Side-chain edits in a minibinder against an Amphi-Trp domain-containing protein

The target was an Amphi-Trp domain-containing protein from Nitrospinota.

Target sequence: MSKQSVSLKGEMEVGRVVTHLQEIIKGLKEGTICIQQGTDLVTLKPSNNLEFELEASLKGNKEKLCIELGWKQEVEKEEPDQDFKITCTEPDAIEEPVVAE

Starting binder sequence: NNASSASNLSESGLRFLRFLAQALYRLAMRYIESGEDTSPLMIRNAATSKALVEELERDIAEARRRRMMQ

Co-folded model of the target and the binder:
């Protein structure tokens, strides 16, 4: 239950950066990203819906590219009952066929 | 069933990952062809990125096939 985080900071050759990015792409495809630093380990389970932010900036002789990926885990139940609802039509009996065919 | 892995991502998510993998391939090849980095690591990076592109292309085709059967 405690919050966990790992971070990687430092200069490295482009080849090592490419290796890290390849593993991230593979993990996004497979649905699991494991990041380890020493004895610290963070395991991420990307969802199908990713938030993506990208920022590029130029300042003098410095250039920066920031990429941020995020997602939320779906832990909600099957019976959504919300405290806030706005509709234009009367609700019917809550009967939702399985979305899978 | 089949050897191709089913991804949780939609077709557009898979296409985004393929775009990234192709960009990594081109970056690695730029360093190799310019002579700035011809190390075994960079050569392996190019091969690995190309393999990722090919895997993602198969995943995209599978996702498209599944949607067309719906």
């Amino acid at each position: 239950m405690s919050k966990q985080s790992v971070s990687l900071k430092g200069e490295m050759e482009v080849g090592r950066v490419v290796t890290h990015l390849q593993e991230i792409i593979k993990g996004l495809k497979e649905g699991t990203i494991c990041i380890q630093q020493g004895t610290d380990l963070v395991t991420l389970k990307p969802s199908n819906n990713l938030e993506f932010e990208l920022e590029a900036s130029l300042k003098g002789n410095k250039e920066k590219l920031c990429i941020e990926l995020g997602w939320k885990q779906e832990v909600e139940k099957e019976e959504p009952d919300q405290d806030f609802k706005i509709t234009c039509t009367e609700p019917d009996a809550i009967e939702e066929p399985v979305v899978a065919e | 069933n089949n050897a191709s892995s089913a991804s949780n991502l939609s077709e557009s998510g898979l296409r985004f990952l393929r775009f990234l993998a192709q960009a990594l391939y081109r970056l690695a090849m730029r360093y190799i062809e310019s002579g700035e980095d011809t190390s075994p690591l960079m050569i392996r990076n190019a091969a690995t990125s190309k393999a990722l592109v090919e895997e993602l292309e198969r995943d995209i085709a599978e996702a498209r096939r599944r949607r067309m059967m719906q």

All structures and binding effects described here were predicted by computation, and none was measured.

Round 1 introduced A21W into the starting binder, with a strongly negative predicted effect. A21, in the first helix, had only grazed target I25, and the tryptophan variant could not be placed reliably on the target. The site probably lacked room for an indole ring.

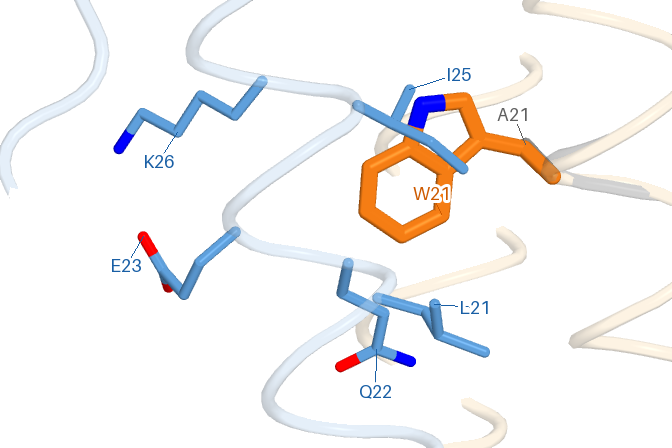
A21W overlaid on the earlier design's pose near target L21, Q22, I25 and K26, with the old side chain gray, the new one orange and target residues blue. Dashes in these pictures mark polar contacts in a single prediction; only those that persist from model to model count as bonds in the text.

Round 2 tested G13S, and the predicted effect was strongly positive. Glycine had made no consistent contact, whereas serine lay against target L50 and hydrogen-bonded to its backbone. Binder L9 also reached L50, and binder S10 formed hydrogen bonds with target N48 and N49, although binder L20 and M42 lost contacts. A small hydroxyl-bearing side chain appeared to anchor this target loop. The variant became the incumbent.

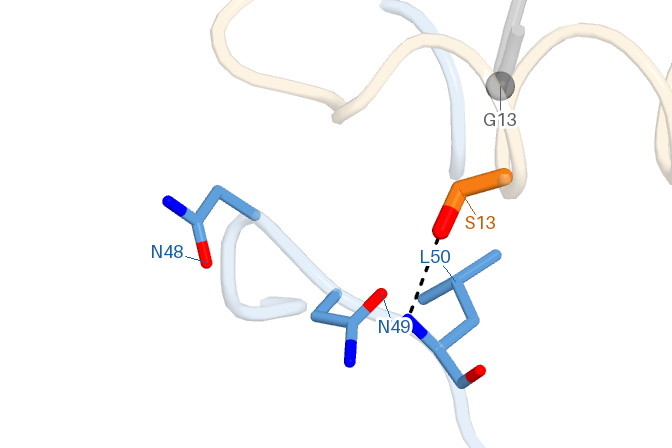
G13S with target N48, N49 and L50.

In round 3, S13T/S49A had a large negative predicted effect. Threonine kept a hydroxyl but lost the bond to target L50, perhaps because its extra methyl group interfered, and binder L9 and S10 lost loop contacts. Alanine could not form the hydrogen bond from S49 to target Q22. Either edit could have been responsible.

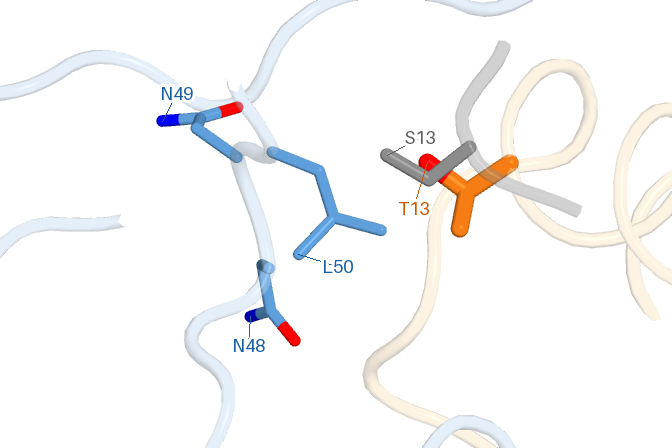
S13T with target N48, N49 and L50.

Round 4 made E55Q, which was negative in the prediction. Both side chains only brushed target K29, so the contacts did not explain the result. Removing a negative charge near that lysine may have weakened a longer-range attraction.

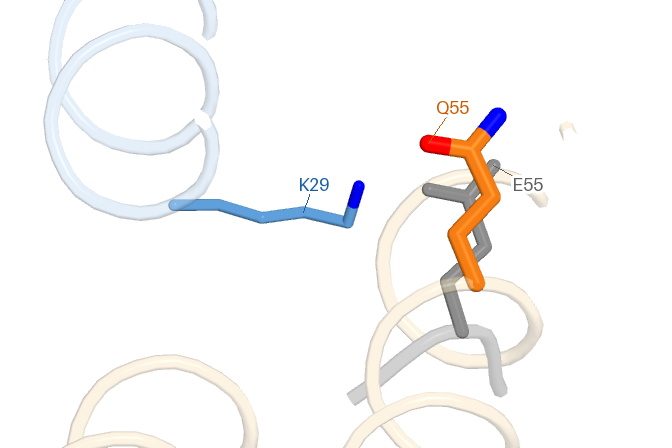
E55Q with target K29.

For L9V/S13V/L41M, in round 5, the predicted effect was strongly negative. The shorter V9 gave up leucine's close contact with target N48 and L50. V13 touched N48 but had no hydroxyl for the L50 backbone, and binder S10 lost its hydrogen bonds. M41 retained target G15 and added R16. The loosened hold on the loop was a plausible cause, though no edit was isolated.

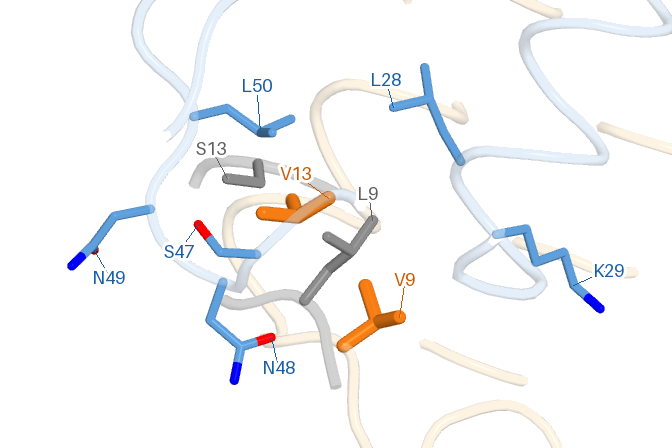
L9V and S13V with target L28, K29 and S47 to L50.

Round 6 combined N8K/L17V and gave a positive predicted effect. Position 8 remained at the fringe of target N48. At position 17, in the first helix, valine kept the hydrophobic contact with target L28 and exchanged K29 for I25. Neither edit could be credited alone, and both passed into the new incumbent.

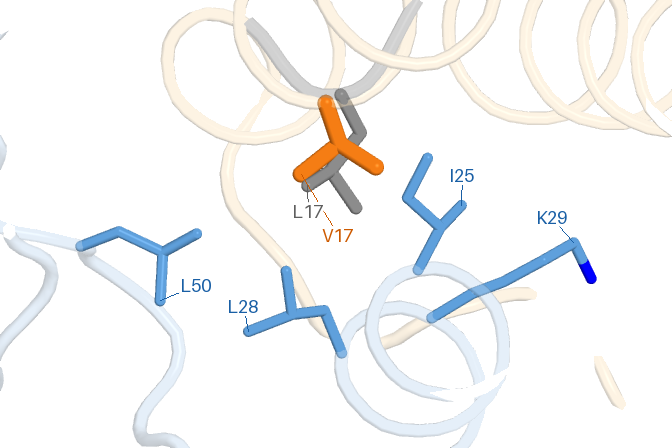
L17V with target I25, L28, K29 and L50.

Round 7 tried L9V by itself, and the predicted effect was strongly negative. Leucine had rested against target N48 and L50, but with valine no dependable binding arrangement emerged. This suggested that hydrophobicity alone was insufficient in this binder loop and that leucine's reach mattered.

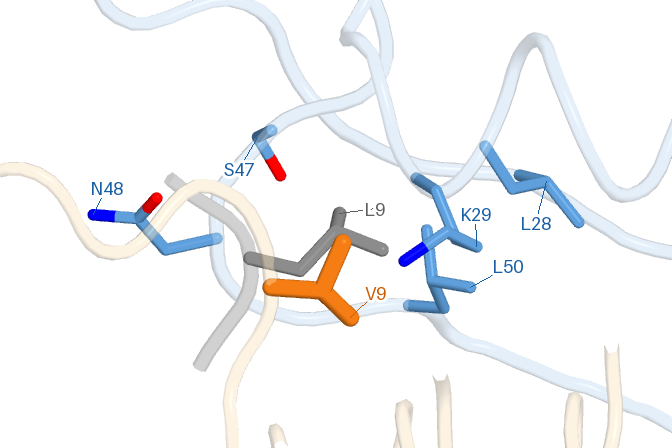
L9V with target L28, K29, S47, N48 and L50.

N45L followed in round 8, with a large negative predicted effect. From the second helix, asparagine had hydrogen-bonded to target T19 and the backbone of G15. Leucine, similar in size, still touched target V18 and kept the main-chain bond to Q22, but could make neither side-chain bond. The site evidently favored an amide able to satisfy these polar partners.

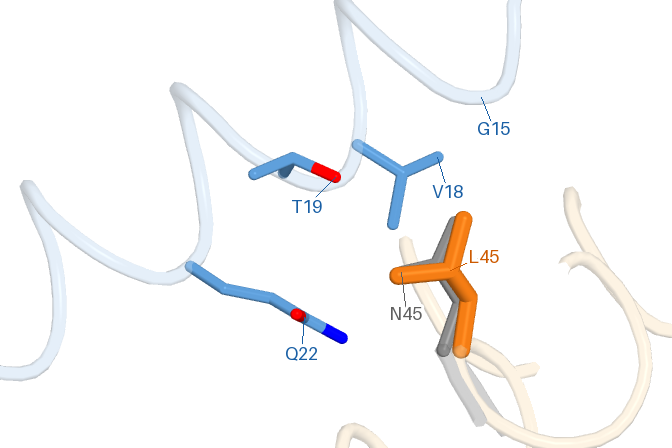
N45L with target G15, V18, T19 and Q22.

In round 9, the predicted effect of V17L/E62A was negative. The restored leucine touched target L28, K29 and L50 in place of I25 and L28, while position 62 had no regular target contact in either form. Binder S7 lost its contact and hydrogen bond with target K29, which may have contributed.

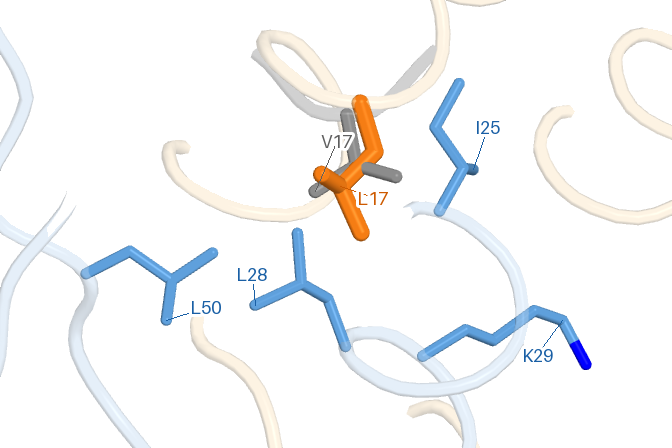
V17L with target I25, L28, K29 and L50.

Round 10 introduced L9Y/F16W/L20M, and the prediction was strongly negative. In the incumbent, L9 met target N48 and L50, F16 met F52 and L69, and L20 met I25. The variant had no credible modelled position on the target. Larger aromatic rings may have crowded these sites, but the three edits could not be separated.

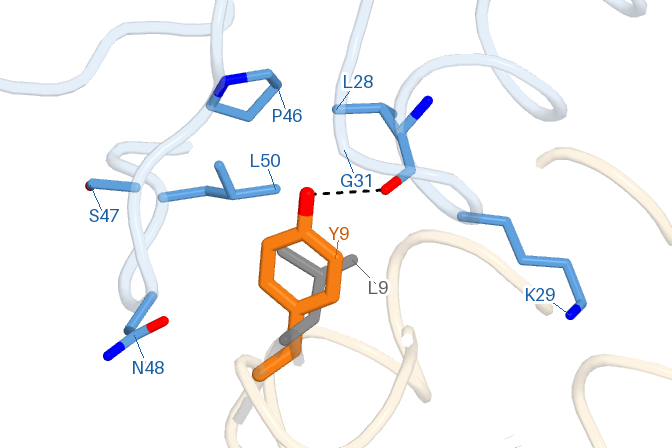
L9Y with target L28, K29 and P46 to N48, as well as L50.

L52R, in round 11, had a strongly negative predicted effect. Leucine in the second helix had lain across target Q22, I25 and K26, and arginine kept only I25 and K26. Placing a positive charge beside a lysine and a hydrophobic side chain was probably unfavorable, and a new hydrogen bond from binder S13 to target N48 did not compensate.

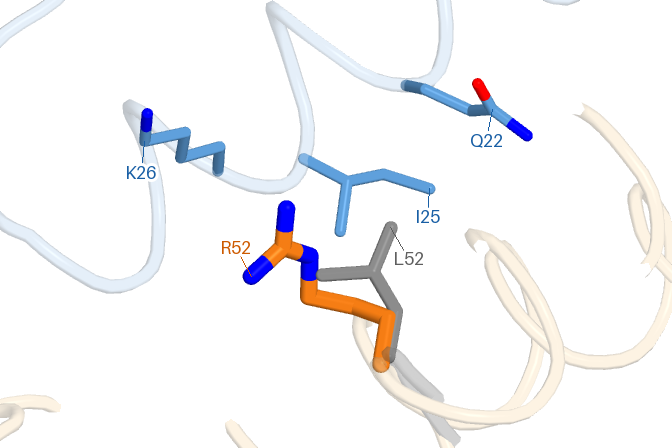
L52R with target Q22, I25 and K26.

Round 12 tested S49F, for which the predicted effect was also strongly negative. Serine had hydrogen-bonded to target Q22, whereas the phenylalanine variant yielded no trustworthy complex. The edit removed a hydroxyl and probably forced a bulky ring into a narrow space against the target helix.

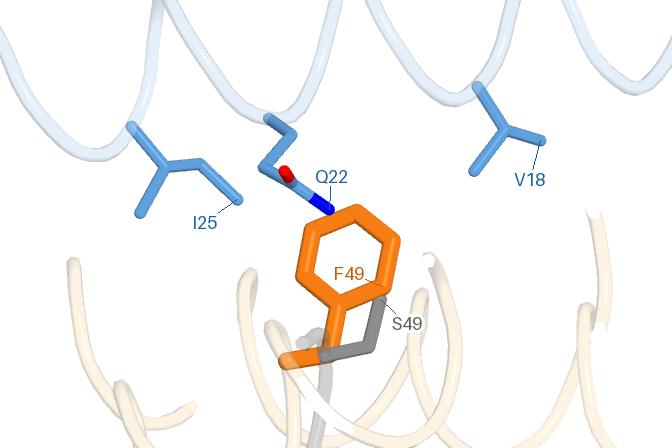
S49F with target V18, Q22 and I25.

With D59W, round 13 produced a large negative predicted effect. Tryptophan lay against target K29 but could not replace aspartate's salt bridge, and binder S7 also lost its hold on that residue. As in round 4, the result suggested that K29 favored acidic neighbors.

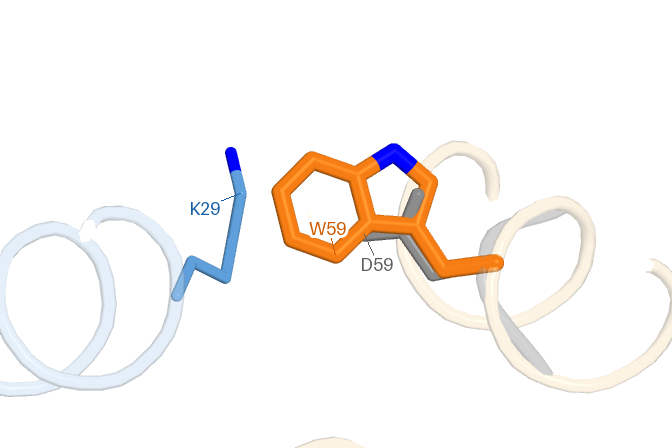
D59W with target K29.

Round 14 combined V17L/E36K/E62V, and the predicted effect was positive. L17 made the same contacts with target L28, K29 and L50 as in round 9, but this time binder S7 kept its hold on K29. Positions 36 and 62 stayed clear of the target. Because V17L had accompanied opposite outcomes, the other edits may have mattered indirectly, through charge or helix stability, though the contacts did not show how. This variant became the incumbent.

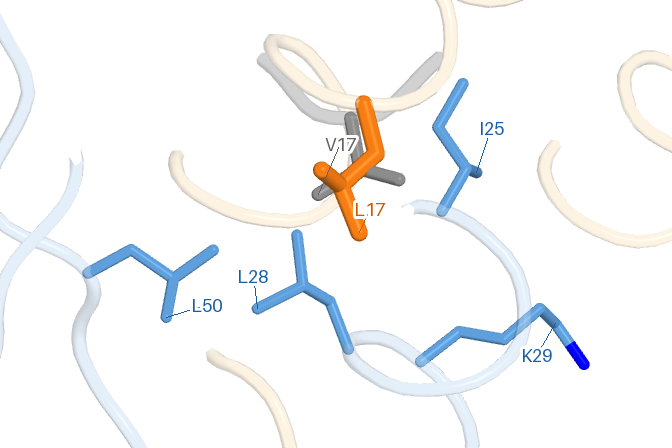
V17L with target I25, L28, K29 and L50.

In round 15, S13H/A21W was strongly negative in the prediction. The edits replaced the serine bonded to target L50 and the alanine beside target I25, and the complex could not be modelled with confidence. A21W alone had done the same in round 1, so little could be inferred about histidine.

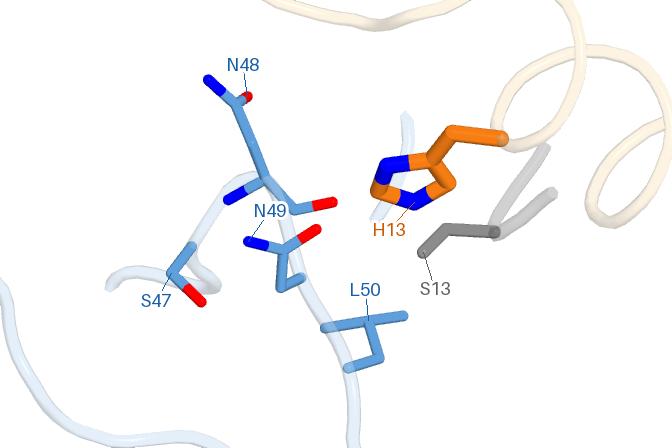
S13H with target S47, N48, N49 and L50.

Round 16 made S10D/S34T/A61V, with an essentially neutral predicted effect. D10 preserved the backbone-to-backbone hydrogen bond with target N48 and the hydrogen bond to N49, and lay closer against N49. Positions 34 and 61 did not engage the target. Aspartate seemed able to stand in for serine, but the incumbent was retained.

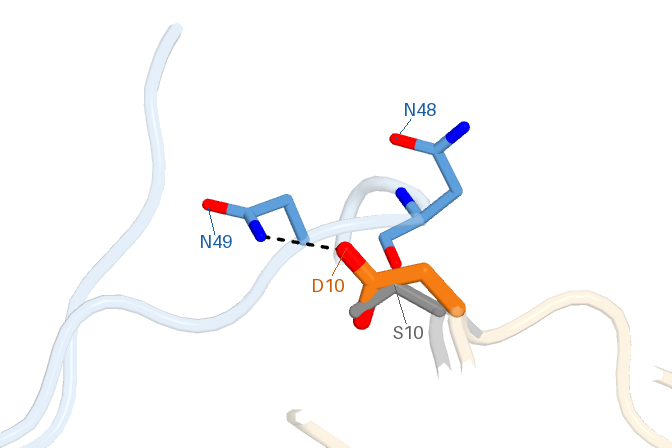
S10D with target N48 and N49.

S12N, in round 17, left predicted binding about unchanged. Serine had only skimmed target N49 and asparagine made no lasting contact, consistent with a peripheral position. The edit was not kept.

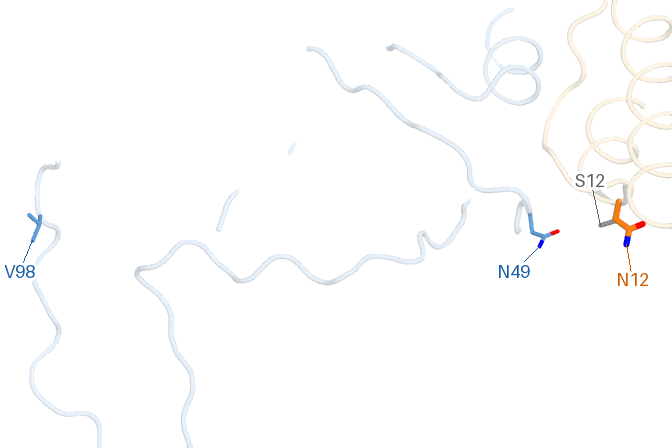
S12N with target N49 and V98.

The best design overall was that of round 14, which differed from the start by N8K/G13S/E36K/E62V, position 17 having returned to leucine. Its interface was modelled with confidence, and its predicted binding was far better than that of the starting binder.

Final binder sequence: NNASSASKLSESSLRFLRFLAQALYRLAMRYIESGKDTSPLMIRNAATSKALVEELERDIAVARRRRMMQ

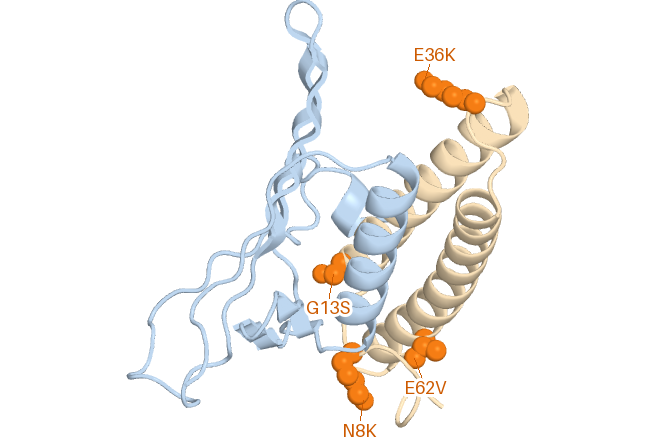
The final complex, with the target pale blue, the binder pale orange and side chains that differ from the start as orange spheres.

Taken together, the predictions favored a binder that held both the target's N48–L50 loop and its V14–K29 helix. At the loop, they favored leucine at binder position 9, serine at 13 to bond with the L50 backbone, and a small polar residue at 10. Along the helix, they favored an amide at binder position 45 for target G15 and T19, a small hydroxyl at 49 for Q22, leucine at 52 beside I25 and K26, and acidic residues at 55 and 59, both of which formed salt bridges with K29 in the final model. Leucine or valine at 17 covered target L28. Binder F16 and F19 met the target's strands, and L24, L27, Y31, L41 and M42 lined its helix, though none of these was edited alone. The predictions disfavored bulky aromatics at binder positions 21 and 49, a shorter side chain at 9, a positive charge at 52, and the loss of the amide at 45 or of the acids facing target K29.